Client: The target is a rubrerythrin diiron-binding domain-containing protein from Candidatus Desantisbacteria.

Target sequence: MNRYTIDEIISKAISKEEEISSLYQDLSRRVQDARARILLKELSEEELRHKQKLQDFQKKKQEPGTGTKTIEDQHITSFLEKPNLNKYADLKEVLLSTIKDEEETHLFYISWAESMLEEESAVLLKKLAEEELRHRAKIEGIYKDMFSN

Starting minibinder: MSAEEKAIEIYKGLKNYFQRKLDEAKKKLKETDSPKEKKLYRKRVKRLKRLLKLIKAHFKRKLKRIRKAEKAKQ

Computed backbone of the complex, before any changes:
């Protein structure tokens, strides 16, 4: 059983948002369709906004009397494990991996939100979870347009 | 530990953890007299039931992929 401080979990989430943002940016340079390229750039920017919200959240938790509380990691952070993916892999494979990554990130935020006792913090996490669900839908749409027809 | 065994262990941990949270939320819903708190716990019970369903579906797909990948190596 892994135990992480709240700060450590937030740092892992920030790192994941950076990774996904970079992946969307890389994908935007590889697709030829102009609409898909624009959408992927928007998704990259949205993930950077998630990073910023998490950084702000982290700063609030580091003020005196906060930030050292631990939570039991009942494998919640397993949803943040990096896929072993070569960034030069086939475009179809990268898109499928990204869709799976978005699904896991969604589950991460919901699981984290439901593990917390503080409702105010859970509101942010639930909102991030909803946004990741929309991100998954958008990238699934791109995949379907490119490969499922 | 194999990828299959690791996935099963993680699923069991998450299931047990959130089932416990669900049972606690159901108990609080039954015990509280406050209409405001009843509404809160009712929503939490619904969310936890949905989360357990999503986790189960996710790991069912993950295990299927792991087993397929292992069979292809043979």
């Amino acid at each position: 059983m892994n135990r992480y401080t709240i700060d450590e979990i937030i740092s892992k989430a920030i790192s994941k948002e950076e990774e996904i943002s970079s992946l969307y940016q890389d994908l935007s340079r590889r697709v030829q369709d102009a609409r898909a390229r624009i959408l992927l750039k928007e998704l990259s920017e949205e993930e950077l906004r998630h990073k910023q919200k998490l950084q702000d959240f982290q700063k609030k938790k580091q003020e005196p009397g906060t930030g050292t509380k631990t939570i039991e990691d009942q494998h919640i952070t397993s949803f943040l494990e990096k896929p072993n993916l070569n960034k030069y892999a086939d475009l179809k494979e990268v898109l499928l991996s990204t869709i799976k990554d978005e699904e896991e990130t969604h589950l991460f935020y919901i699981s984290w939100a439901e593990s917390m006792l503080e409702e105010e913090s859970a509101v942010l996490l639930k909102k991030l979870a909803e946004e990741e669900l929309r991100h998954r839908a958008k990238i699934e749409g791109i995949y379907k347009d490119m490969f499922s027809n | 530990m194999s990828a299959e065994e690791k996935a099963i262990e993680i699923y069991k941990g998450l299931k047990n953890y959130f089932q416990r949270k669900l049972d606690e939320a159901k108990k609080k819903l039954k015990e509280t007299d406050s209409p405001k708190e009843k509404k809160l716990y009712r929503k939490r019970v619904k969310r936890l039931k949905r989360l357990l369903k999503l986790i189960k579906a996710h790991f069912k797909r993950k295990l299927k992929r792991i087993r397929k990948a292992e069979k292809a190596k043979q």

Consultant: Every structure and binding outcome here comes from computation rather than experiment.

Client: With H58Y, does the binder become less sticky toward the target?

Consultant: No, it is predicted to become stickier. On the binder's second helix, H58 hydrogen-bonds to the target's E103 and E104 and rests against L107. Tyrosine keeps the bond to E104, packs against all three and also reaches the target's F79. Its larger ring probably covers this partly hydrophobic patch better. This mutant becomes the template.

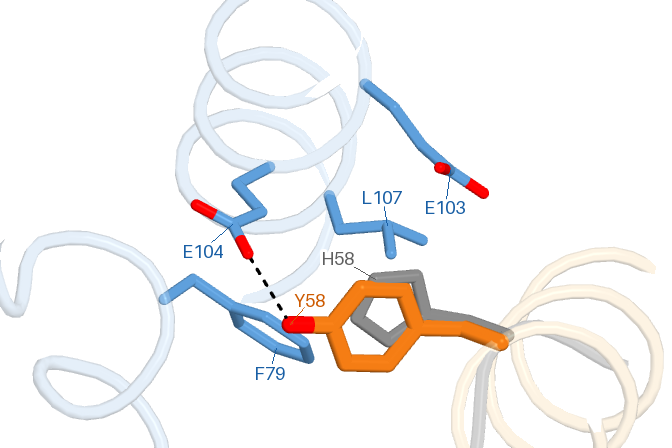
H58Y beside the target's F79, E103, E104 and L107, with the old side chain gray, the new one orange and target residues blue. Each close-up shows one of several predicted models, with close polar atoms joined by dashes; the text follows the consensus of the predictions, so the two can differ.

Client: Before I order I10D/Y17H, does it hurt binding?

Consultant: No, it is predicted to help. Both changes lie on the first helix. D10 keeps isoleucine's contact with the target's S78 and adds a hydrogen bond to H75, despite sitting near the like-charged E81. H17 replaces tyrosine's packing on the target's S115 with a hydrogen bond and touches D73. Elsewhere, the binder's K62 gains a salt bridge to E81, while its F18 loses contact with I76. The new polar bonds may explain the gain, but neither change can be credited alone. Both join the template.

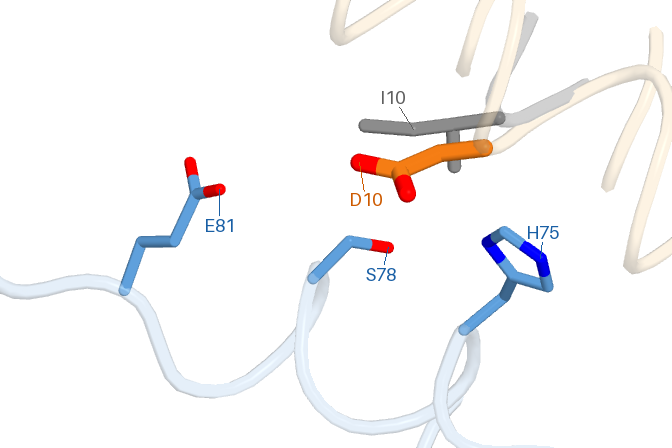
I10D with the target's H75, S78 and E81.

Client: What's the binding outcome of L14Q/P35K?

Consultant: A large predicted reduction. L14, on the first helix, nestles against the target's H75, I76 and F79. Glutamine hydrogen-bonds to S78 and the H75 backbone but loses I76. Position 35 makes no lasting target contact as either residue, so I suspect the polar amide is a poor substitute for leucine's hydrophobic packing.

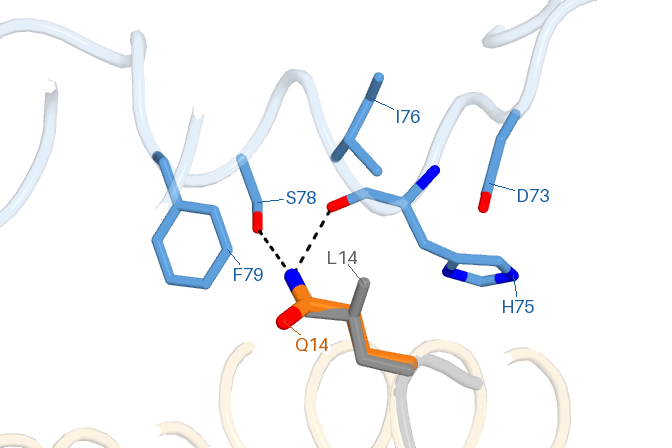
L14Q with the target's D73, H75, I76, S78 and F79.

Client: Explain what P35K/V45I does to binding.

Consultant: It leaves predicted binding about the same, and the template stays. Neither second-helix position engages the target steadily, before or after. That points further toward L14Q as the cause of the previous drop.

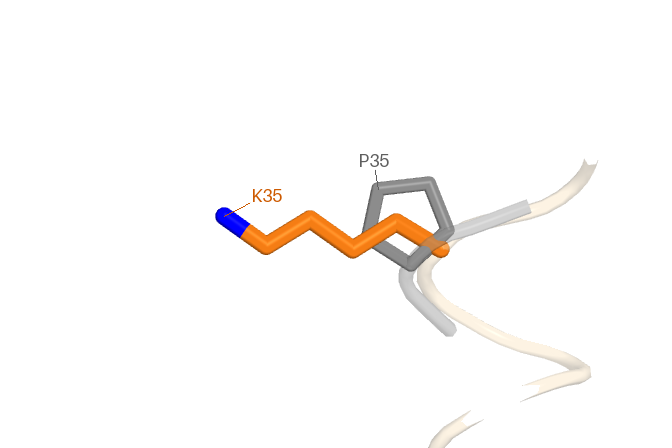
P35K, with no target residue close enough to draw.

Client: How does G13A alter the way the binder recognises the target?

Consultant: Recognition is predicted to worsen. G13, on the first helix, only grazes the target's D73 and H75. Alanine's methyl group presses against H75, while the binder's Y58 loses its packing on E103. Even this small addition may shift how the binder sits.

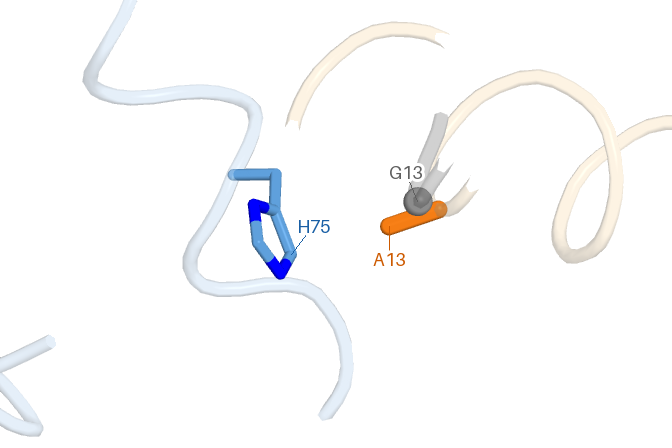
G13A with the target's H75.

Client: Does F59Y make the binder less sticky?

Consultant: Yes, less sticky in the predictions. F59, on the second helix, lies against the target's F79. Tyrosine keeps that contact and adds a hydrogen bond to S78, so the contacts alone don't explain the loss. Taking the hydroxyl out of water may cost more than the bond repays.

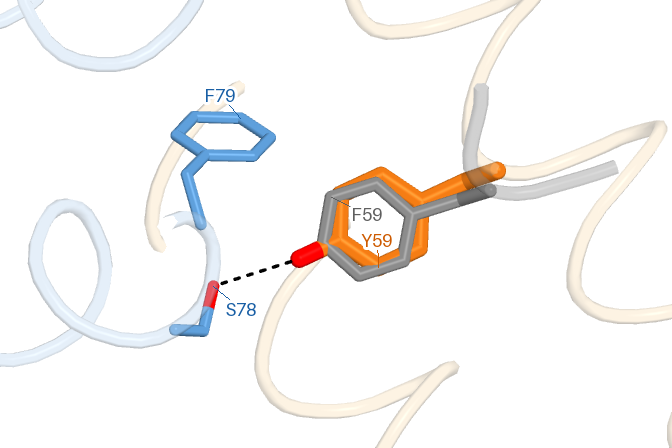
F59Y with the target's S78 and F79.

Client: Before V45I/K71A goes on the order sheet, does it hurt binding?

Consultant: No, it is expected to be essentially neutral. Both positions are on the second helix, and neither holds a target contact with the old or new side chain. Neither change is kept.

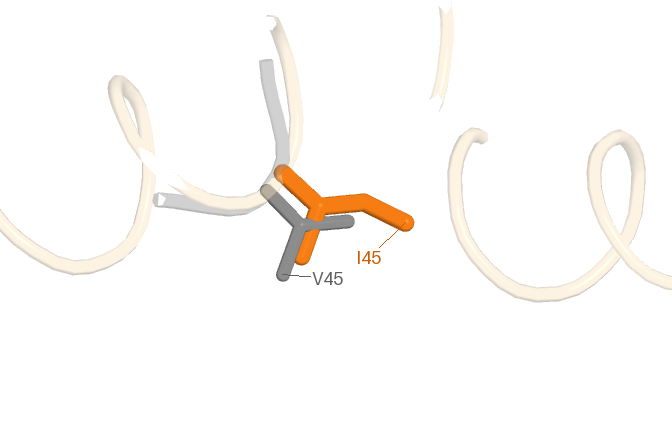
V45I, with no target residue near enough to show.

Client: What's the outcome for L48F?

Consultant: A reduction in predicted binding. Leucine and phenylalanine both pack against the target's E114 from the second helix. However, the binder's R44, a turn away, loses its salt bridge to E114 and its hydrogen bond to that residue's backbone. The bulkier ring probably disturbs this pairing.

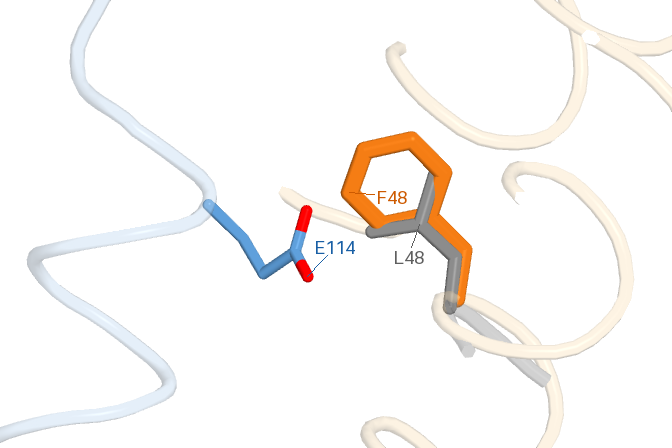
L48F with the target's E114.

Client: Explain what K71A does on its own.

Consultant: It leaves modelled binding essentially unchanged. Near the end of the second helix, neither lysine nor alanine has a steady partner on the target, so this charge seems dispensable. The template keeps K71.

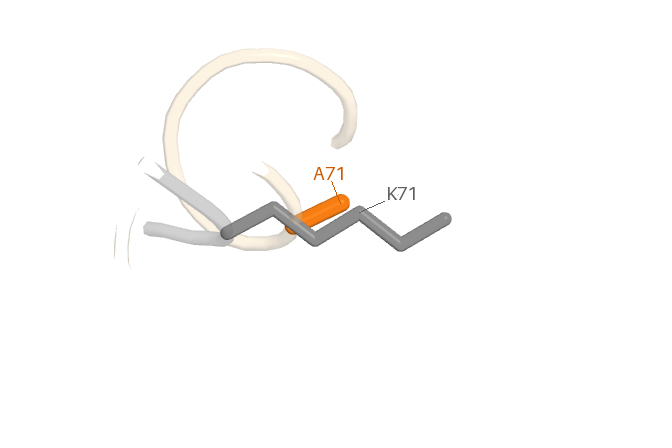
K71A, with no target residue within drawing range.

Client: How does R65E alter recognition?

Consultant: Predicted recognition is about the same. R65, late in the second helix, sits near the target's similarly charged K100. Glutamate turns that into a salt bridge, and the binder's K21 gains another with the target's E72. These pairs look favorable, but water may screen them enough that they add little. The change is not carried forward.

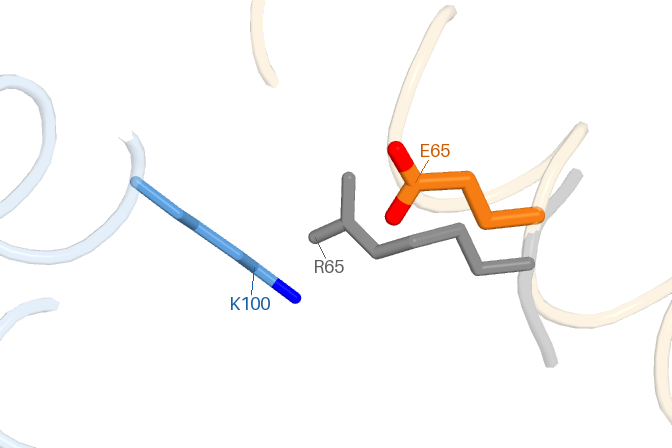
R65E with the target's K100.

Client: With L14F, does the binder become less sticky?

Consultant: Yes, it is predicted to be far less sticky. Phenylalanine touches the same target residues as leucine, H75, I76 and F79, but the binder's D10 moves away from S78 and E81. The ring may be too bulky to sit as leucine does. Together with the glutamine result, this suggests that both shape and hydrophobicity matter here.

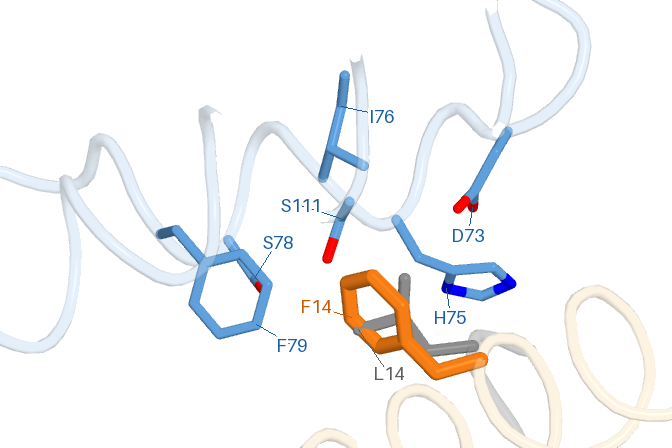
L14F with the target's D73, H75, I76, S78, F79 and S111.

Client: Before I order L51F, does it hurt binding?

Consultant: Yes, predicted binding suffers badly. In the template, L51 on the second helix rests against the target's E114. Phenylalanine contacts L107, I110 and S111 instead, and the binder's R47 also loses its packing on E114. The ring finds hydrophobic partners, but apparently at the expense of the fit around E114.

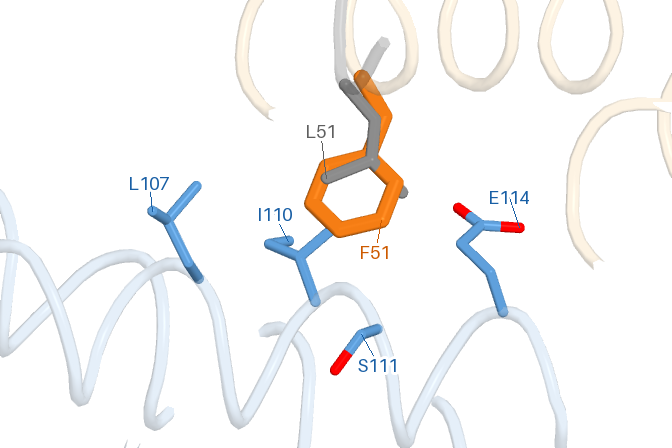
L51F with the target's L107, I110, S111 and E114.

Client: What's the binding outcome of L14Q/L40K?

Consultant: A steep predicted drop. Q14 again hydrogen-bonds to the target's S78 and H75 backbone while giving up I76, and the binder's D10 loses its contact with S78. On the second helix, L40 has no steady contact and K40 only brushes the target's E119. New packing by the binder's R47 on K126 and L51 on I110 does not make up the loss, which likely comes from position 14.

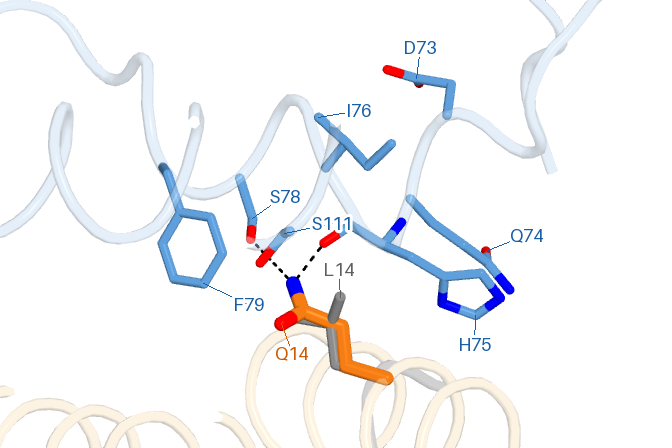
L14Q with the target's D73, Q74, H75, I76, S78, F79 and S111.

Client: Explain what F18Y/R44Q does to binding.

Consultant: It severely impairs predicted binding, and no reliable bound arrangement emerges, so the new contacts are unknown. In the template, F18 on the first helix packs against the target's S111 and E114, while R44 binds E114 through both side chain and backbone and touches L117. Glutamine removes the charge for that salt bridge, and tyrosine adds a hydroxyl that may not fit. Either or both could be responsible.

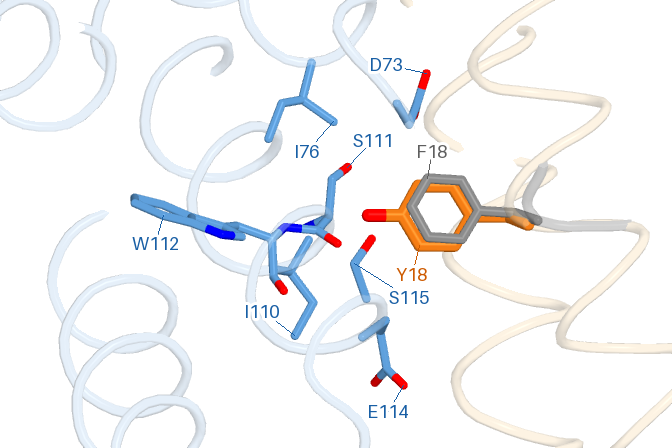
F18Y, laid onto the template's pose, with the target's D73, I76, I110, S111, W112, E114 and S115.

Client: How does L14Q/K43D alter recognition?

Consultant: Recognition worsens greatly in the predictions. Q14 bonds to the target's H75 backbone and again loses I76, while the binder's D10 and H17 lose their packing on S78 and D73, respectively. Position 43, on the second helix, has no lasting target contact with either charge. L14Q now accompanies a large drop with three different partners, making it the likely cause.

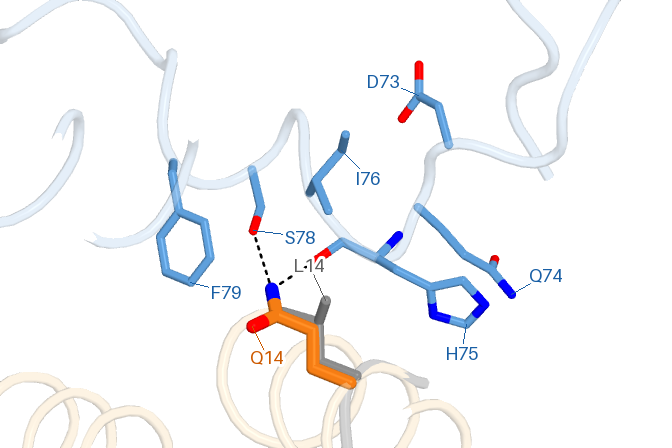
L14Q with the target's D73, Q74, H75, I76, S78 and F79.

Client: Does Y58R make the binder less sticky?

Consultant: Yes, much less, according to the predictions. Arginine forms a salt bridge with the target's E104 and still touches F79 and L107, but loses E103. The binder's F59 also loses its contact with F79, and D10 lets go of H75 and S78. Tyrosine's broad, rigid ring probably seats the binder better than either a flexible arginine or the smaller histidine.

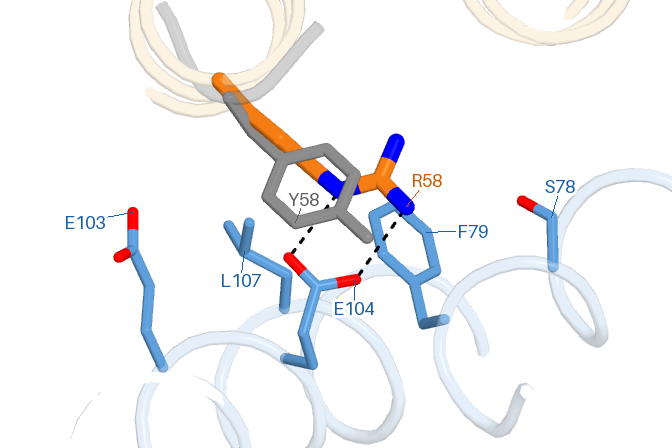
Y58R with the target's S78, F79, E103, E104 and L107.

Client: Which design comes out best overall?

Consultant: The template carrying I10D/Y17H/H58Y, which is predicted to bind better than the starting design and has a confidently modelled interface.

Final sequence: MSAEEKAIEDYKGLKNHFQRKLDEAKKKLKETDSPKEKKLYRKRVKRLKRLLKLIKAYFKRKLKRIRKAEKAKQ

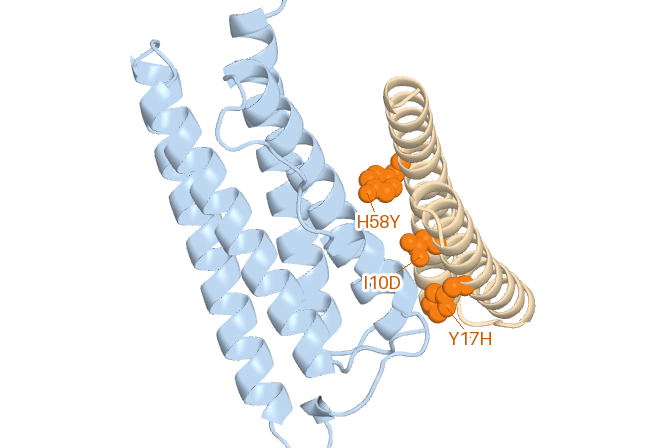
The final complex, with the target pale blue, the binder pale orange and the side chains that differ from the start as orange spheres.

Client: What does this target want from a binder?

Consultant: The predictions favor a close fit around the target's H75, I76 and F79, with leucine at binder position 14, glycine at 13 and phenylalanine at 59. At 58 they favor tyrosine, which spans F79 and L107 while hydrogen-bonding to E104. Aspartate at 10 and histidine at 17, judged only as a pair, supply hydrogen bonds to the target's H75 and S115.

Around the target's E114, they favor leucines at binder positions 48 and 51. F18 and R44 are worth keeping there too, although their separate contributions are unresolved.

They argue against phenylalanine at 14, 48 or 51, glutamine at 14, alanine at 13, arginine at 58 and tyrosine at 59. The changes tried at 35, 45, 65 and 71 make little difference. An extra hydrogen bond or salt bridge is no guarantee of better predicted binding, especially when it comes at the cost of existing packing.